# Minibinder design review: a Eubacteriales cyclophilin-like domain

The target is a cyclophilin-like domain-containing protein from Eubacteriales.

Target sequence: MLCLIITVGSKVFSAKLYDNQTTQALVKQFPLTVDMSELNGNEKYYYLSNTLPTASEQLGKIHAGDIMLYGDGYLVVFYETFSSSYNYTRLGYVEDAVSFVQVVGDGNIKVTFDLAKHEKT

Starting binder: QEQRRRLREQLQQLAQQLIQQATGLIAIASAKKQEAKQNKEDADELQEMAKYYGQEAYELFKLADQLIQIAKKLQ

Predicted complex (target, then binder):
Amino acid sequence: MLCLIITVGSKVFSAKLYDNQTTQALVKQFPLTVDMSELNGNEKYYYLSNTLPTASEQLGKIHAGDIMLYGDGYLVVFYETFSSSYNYTRLGYVEDAVSFVQVVGDGNIKVTFDLAKHEKT
Amino acid sequence: QEQRRRLREQLQQLAQQLIQQATGLIAIASAKKQEAKQNKEDADELQEMAKYYGQEAYELFKLADQLIQIAKKLQ
């Protein structure tokens, strides 16, 4: 797994990415600063400019802090736990999801995704 | 029981309609992204159009998911 840093405003969160074809393509865009849109009170999403490889699977349950790809272009960070019938490509998760939930709040957020310093050569 | 079955079927039908609309919006977004790669002068505008249609499609996909979940609870 790769170590990630997710920055929301002045707050920094540790995250982990699975090591797969999708995440290898995604990290080539890092550092990635995007304005993520709020949806349904449980997710922030961003429609990527470039598509990514997919390995979609039906998870059944989403956990707060999960980081997913919907379709081949929607980067999603969830901040609630709920059931879903849709397929996602698993990317990773925020380690301290409880703190993350309290920070992201309602509405759109500006988020920076980057590899943790020790993952960079 | 019969009213519950009819409502479940109506929710499933509406979800499918939303998925069809969302799929159409994705096709438009993909076309705009491709045009942006070939048209440097208009690239920023075309990317913003792609973002708009992609965001609209996502919201419809997620609404369809909610309707499917509600329909499952009515079985």

All structures and binding effects described here are computed predictions, not measurements.

## 1. Ser30Leu/Lys62Phe/Gln66Tyr

The binder mutations Ser30Leu/Lys62Phe/Gln66Tyr rank far worse than the start, which remains the running best. No reliable binding mode is predicted. Originally, binder Lys62 forms a salt bridge with target Glu43 and a hydrogen bond with target Tyr88, while binder Gln66 bonds to target Asn40. Phenylalanine can make neither of the lysine's bonds, a plausible cost, although the three effects cannot be separated.

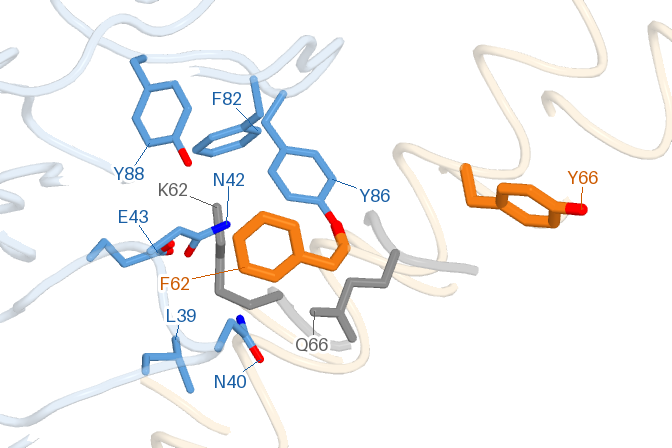
Lys62Phe/Gln66Tyr near target Asn40, Glu43 and Tyr88, with old side chains gray, new ones orange and target residues blue. The close-ups each come from a single predicted structure, whose polar contacts are dashed; a bond that most other predictions lack is treated as absent in the text.

## 2. Gln12Leu/Ile26Leu/Lys33Tyr

Gln12Leu/Ile26Leu/Lys33Tyr also ranks far worse, and its placement is uncertain. In the running best, Ile26 and Lys33 on the binder's first helix rest against target Tyr47, with the lysine adding a hydrogen bond. Binder Gln12 has no lasting contact. A rigid ring may fit poorly where the flexible lysine lies.

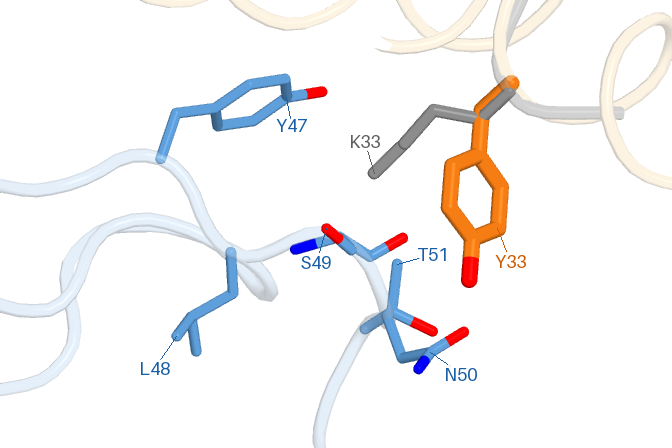
Lys33Tyr, overlaid on the earlier pose, beside target Tyr47, Leu48 and Ser49.

## 3. Ile26Leu/Gly54Glu/Tyr58Phe

With Ile26Leu/Gly54Glu/Tyr58Phe, the candidate ranks far worse and finds no dependable docking position. On the binder's second helix, Gly54 normally bonds through its backbone to target Tyr74, a close approach that a glutamate could obstruct. Tyr58Phe also removes the hydroxyl available to bond with target Glu43.

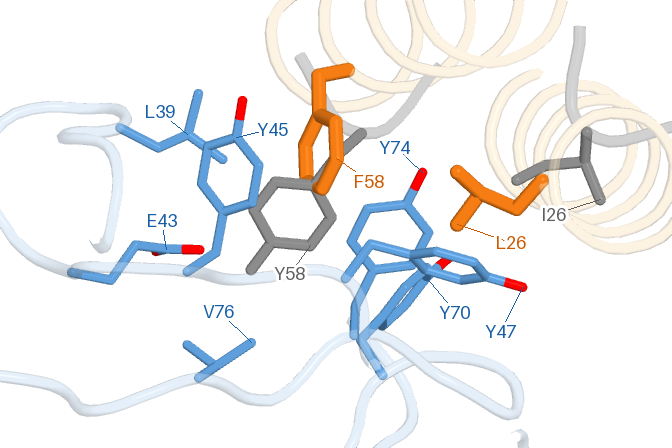
Tyr58Phe and Ile26Leu with target Glu43, Tyr45, Tyr47 and Tyr74.

## 4. Lys33Tyr/Gln55Tyr/Gln69Lys

Lys33Tyr/Gln55Tyr/Gln69Lys ranks far worse, leaving the start in place. Large rings replace two flexible binder side chains: Lys33, which bonds to target Tyr47, and Gln55, which bonds to target Ser37. Binder Gln69 only grazes the target's Ser83–Ser85 stretch. Crowding is possible, but the modelled complex is too uncertain to show it.

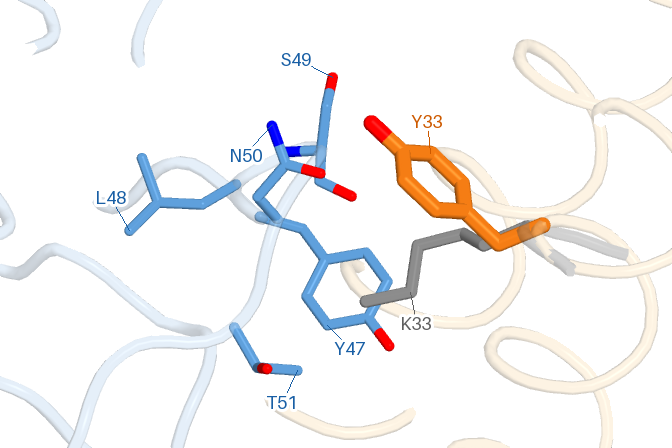
Lys33Tyr superimposed on the earlier pose, near target Tyr47, Ser49 and Asn50.

## 5. Asp65Glu/Gln69Glu

Asp65Glu/Gln69Glu ranks far better and becomes the running best. Late in the binder's second helix, Asp65 bonds to target Ser84 and Ser85 and touches target Tyr86. The longer Glu65 gives up those bonds and lies against target Tyr70 and Tyr86, while binder Glu69 now bonds to target Ser85. Elsewhere, binder Lys33 gains a bond to the backbone of target Ser49, and binder Phe61 loses contact with target Tyr86.

A carboxylate is a good acceptor for a serine hydroxyl, which may explain part of the gain, but neither mutation is tested alone.

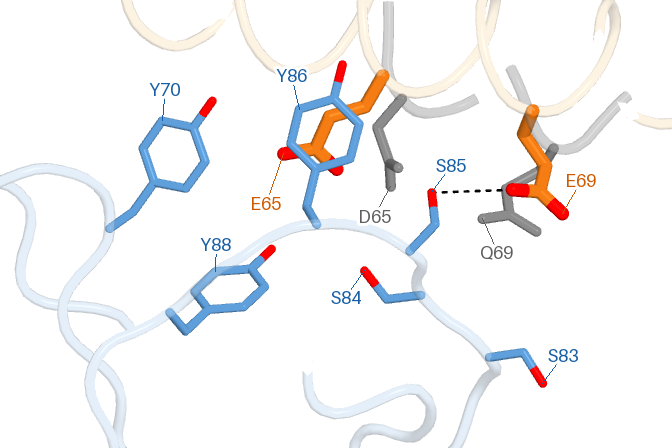
Asp65Glu/Gln69Glu beside target Tyr70, Ser84, Ser85 and Tyr86.

## 6. Tyr58His/Lys72Thr

Against the new running best, Tyr58His/Lys72Thr ranks far worse, with no trustworthy pose. Binder Tyr58 nestles among the target's Leu39, Tyr45, Tyr70, Tyr74 and Val76 and bonds to its Glu43. Histidine, smaller and more polar, probably fills this site poorly. Binder Lys72 only brushes target Ser85, making it the less likely cause.

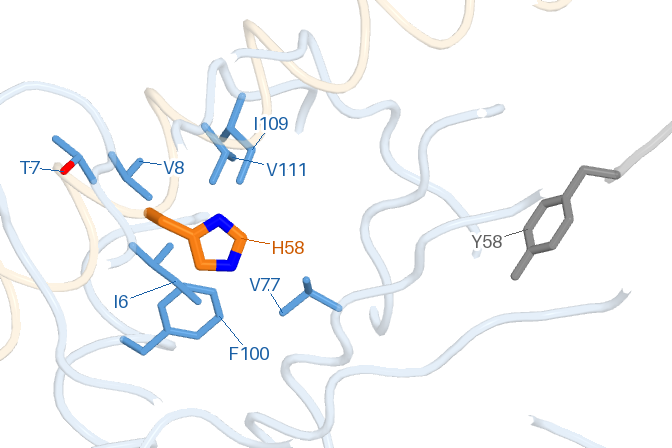
Tyr58His overlaid on the earlier pose, drawn with target Ile6, Val8, Val77 and Phe100.

## 7. Tyr58Met/Phe61Asp

The Tyr58Met/Phe61Asp candidate ranks far worse and cannot be placed reliably. It removes two binder rings that both lean on target Tyr70. Methionine lacks a flat face and a hydroxyl, and aspartate puts charge against an aromatic surface, so either could be responsible.

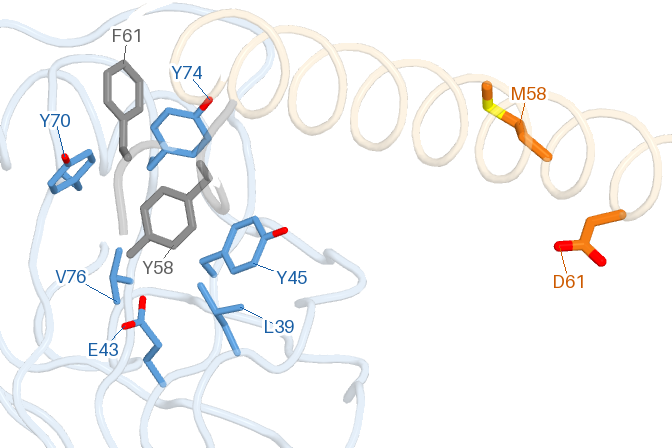
Tyr58Met/Phe61Asp laid over the earlier pose, among target Glu43, Tyr45, Tyr70 and Tyr74.

## 8. Lys33Asn/Lys51Gln/Gln55Asp

Lys33Asn/Lys51Gln/Gln55Asp ranks better, and all three mutations carry forward. Binder Gln51 keeps the lysine's contact with target Tyr46 and adds a hydrogen bond to the backbone of target Tyr47. Binder Asn33 still touches target Ser49 but gives up the lysine's packing on target Tyr47 and its bonds to the target backbone. Binder Asp55 stays against target Tyr45 without the bond to target Ser37.

An amide pairs well with exposed strand backbone, so the new bond may outweigh the losses, though the credit belongs to the set.

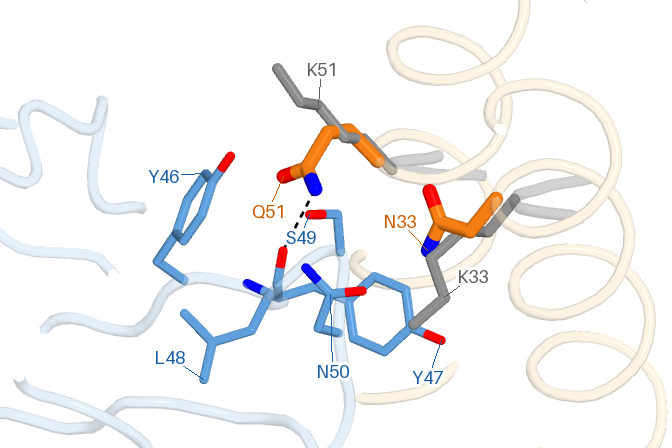
Lys33Asn/Lys51Gln alongside target Tyr46, Tyr47, Leu48 and Ser49.

## 9. Ala57Ile/Tyr58Phe/Gln66Trp

Introducing Ala57Ile/Tyr58Phe/Gln66Trp gives a far worse rank and no settled binding mode. Isoleucine adds bulk where binder Ala57 just reaches target Tyr74. The other mutations replace the side chains that bond to target Glu43 and Asn40. Both crowding and lost polar contacts could contribute.

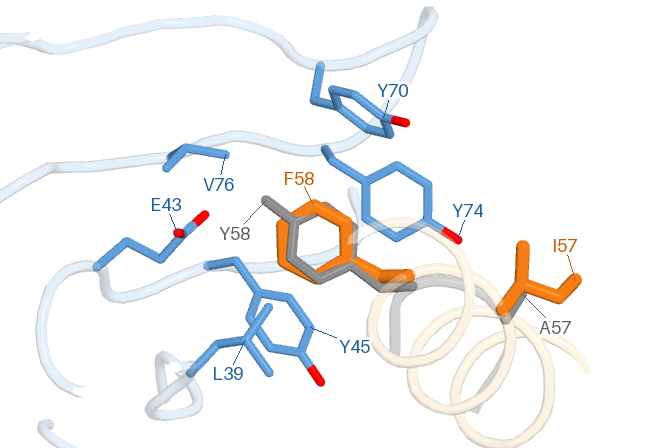
Ala57Ile/Tyr58Phe near target Glu43, Tyr70, Tyr74 and Val76.

## 10. Asp55Ile/Tyr58Phe/Phe61Tyr

Asp55Ile/Tyr58Phe/Phe61Tyr ranks worse and is set aside. Binder Ile55 and Tyr61 retain the contacts with target Tyr45 and Tyr70, respectively. Binder Phe58 occupies the aromatic site and gains a backbone bond to target Tyr74, but no longer touches or bonds to target Glu43. This suggests that the tyrosine hydroxyl matters even when the ring stays seated, although the accompanying mutations may share the cost.

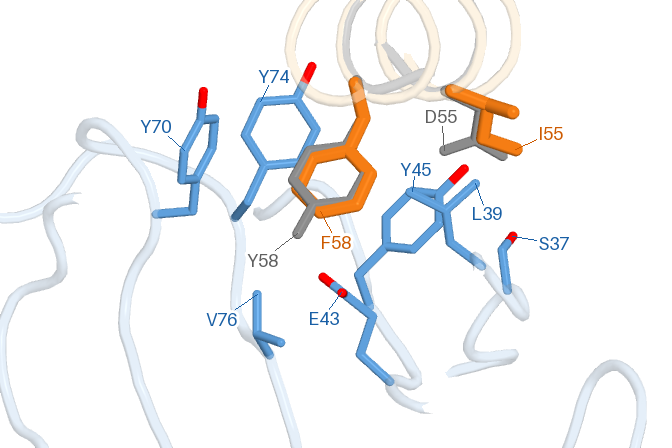
Asp55Ile/Tyr58Phe with target Ser37, Glu43, Tyr45 and Tyr74.

## 11. Gly54Met/Gln66Met/Glu69Tyr

For Gly54Met/Gln66Met/Glu69Tyr, the rank is far worse and the pose unresolved. As in candidate 3, a long side chain appears where the binder's backbone approaches target Tyr74, possibly holding the helix away. Binder Gln66 and Glu69, the hydrogen-bond partners of target Asn40 and Ser85, are also replaced, so the glycine's role remains an inference.

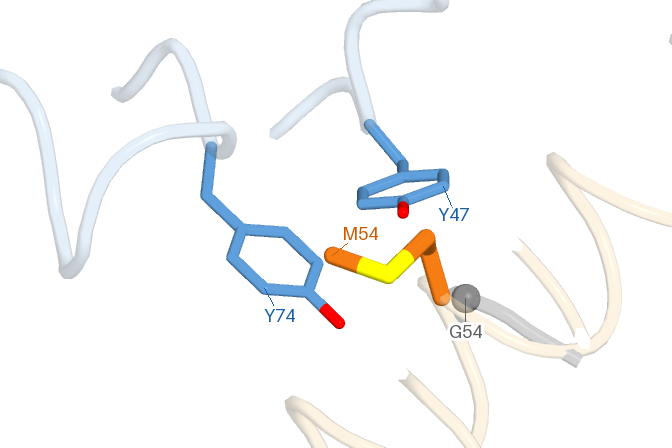
Gly54Met superimposed on the earlier pose, beside target Tyr47 and Tyr74.

## 12. Tyr58Leu/Gln66Thr

Tyr58Leu/Gln66Thr ranks far worse, and no convincing complex emerges. Leucine keeps binder position 58 hydrophobic but offers neither a ring for the target's tyrosines nor a hydroxyl for its Glu43. Threonine may also be too short to reach target Asn40 as the glutamine does.

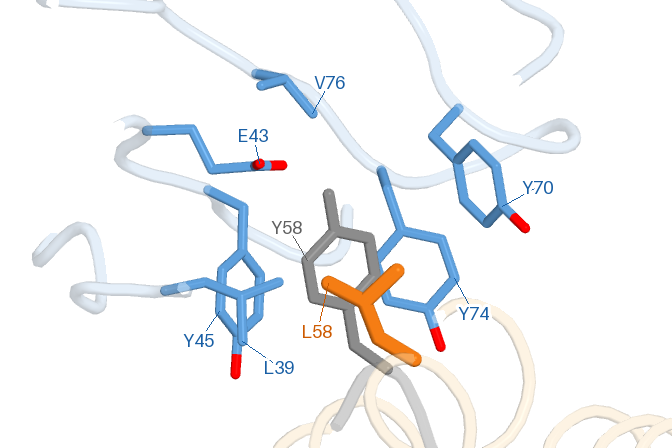
Tyr58Leu amid target Leu39, Glu43, Tyr45, Tyr70 and Tyr74.

## 13. Ile26Leu/Ser30Lys/Ile70Arg

The candidate carrying Ile26Leu/Ser30Lys/Ile70Arg ranks better and takes over as the running best. Binder Ser30 only skims target Tyr47, whereas the longer, positively charged Lys30 forms a salt bridge with target Asp72. Binder Leu26 preserves the packing against target Tyr47 and Tyr74, and binder position 70 has no persistent contact before or after.

The salt bridge is the likeliest source of the gain, though it is not isolated. Ile26Leu is tolerated here, suggesting that other mutations caused the declines in candidates 2 and 3.

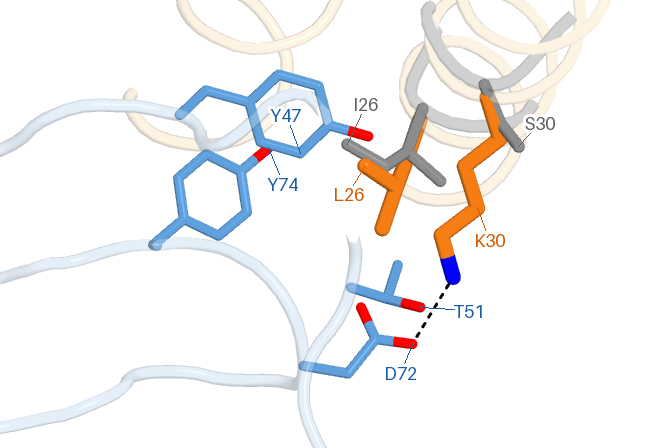
Ile26Leu/Ser30Lys near target Tyr47, Asp72 and Tyr74.

## 14. Lys40Pro/Arg70Ile

Lys40Pro/Arg70Ile ranks about the same and is not adopted. Neither binder position, 40 in the loop or 70 on the second helix, holds a contact with the target. Reversing Ile70Arg without an evident penalty suggests that it added little to candidate 13.

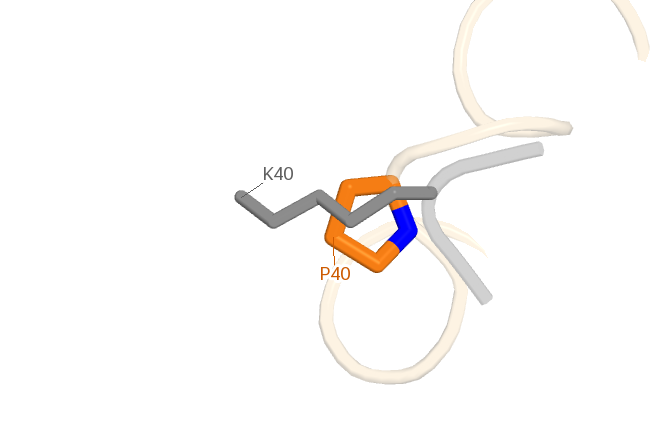
Lys40Pro, with no target residue near enough to draw.

## 15. Tyr58Ile/Lys62His

With Tyr58Ile/Lys62His, the design ranks far worse. Binder Ile58 still meets the target's Leu39, Tyr45, Tyr70 and Tyr74, but both mutated positions lose their bonds to target Glu43. Binder His62 also drops the bond to target Tyr88, instead touching target Tyr70 and Tyr86 and bonding to target Asn40, which binder Gln66 releases. Binder Asp55 gains a bond to target Tyr45. These new contacts apparently cannot replace the tyrosine ring and the two partners of target Glu43.

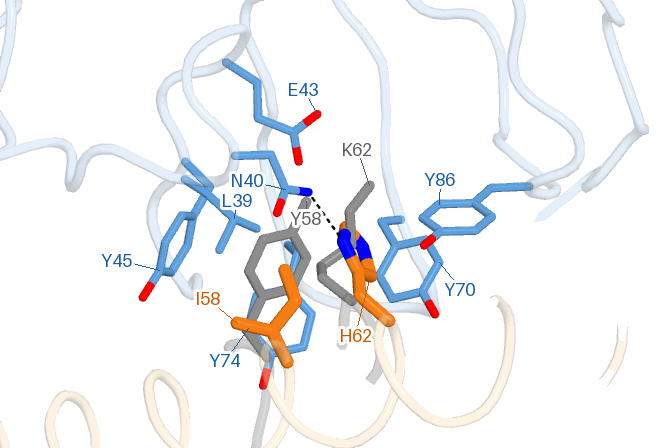
Tyr58Ile/Lys62His with target Asn40, Glu43, Tyr70 and Tyr86.

## 16. Leu26Val/Glu65Asp/Lys72Leu

Leu26Val/Glu65Asp/Lys72Leu ranks about level with the running best, which stays. The shorter binder Val26 keeps target Tyr74 but loses target Tyr47. Binder Asp65 keeps target Tyr86 but loses both packing and a hydrogen bond with target Tyr70, and binder Leu72 makes no stable contact. The contacts do not explain why these losses cost so little. Tolerance of binder Asp65 hints that Gln69Glu mattered more in candidate 5.

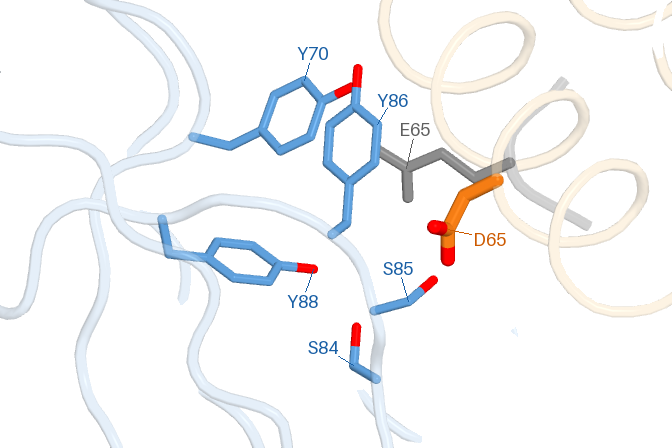
Glu65Asp beside target Tyr70, Ser85 and Tyr86.

## What the predictions favor

The best design overall is candidate 13, which ranks far better than the start and has a confidently predicted interface. It carries Ile26Leu/Ser30Lys/Lys33Asn/Lys51Gln/Gln55Asp/Asp65Glu/Gln69Glu/Ile70Arg.

Final binder: QEQRRRLREQLQQLAQQLIQQATGLLAIAKAKNQEAKQNKEDADELQEMAQYYGDEAYELFKLAEQLIERAKKLQ

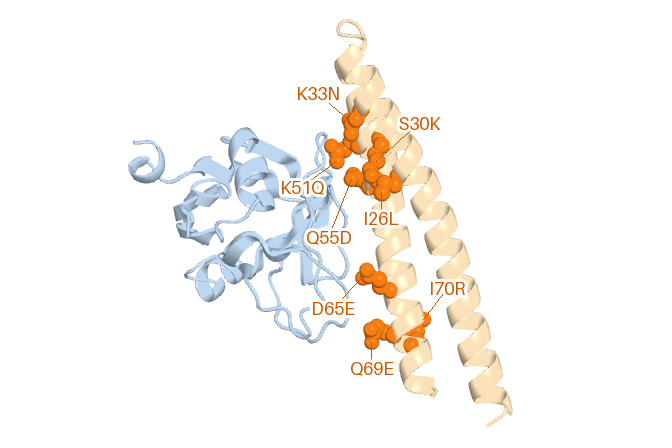
The final complex, with the target pale blue, the binder pale orange and side chains that differ from the start as orange spheres.

The predictions favor a binder that covers the target's tyrosine-rich surface while pairing with its acidic residues. At the center, binder Tyr58 supplies a ring and a hydroxyl, and together with binder Lys62 engages target Glu43. Binder Gly54 appears to let the helix sit close to target Tyr74. Every candidate replacing one of these three ranks worse or far worse, though always with other mutations present.

Around that center, the favored binder has an aliphatic residue at 26, an aromatic ring at 61, and an acidic residue of either length at 65. Polar side chains secure the rim: the binder's Lys30, Gln51, Gln66 and Glu69 meet the target's Asp72, Tyr47 backbone, Asn40 and Ser85, respectively. Binder positions 40, 70 and 72 appear permissive. The predictions argue against long side chains at binder position 54, large rings at 33 or 66, and giving up either partner of target Glu43.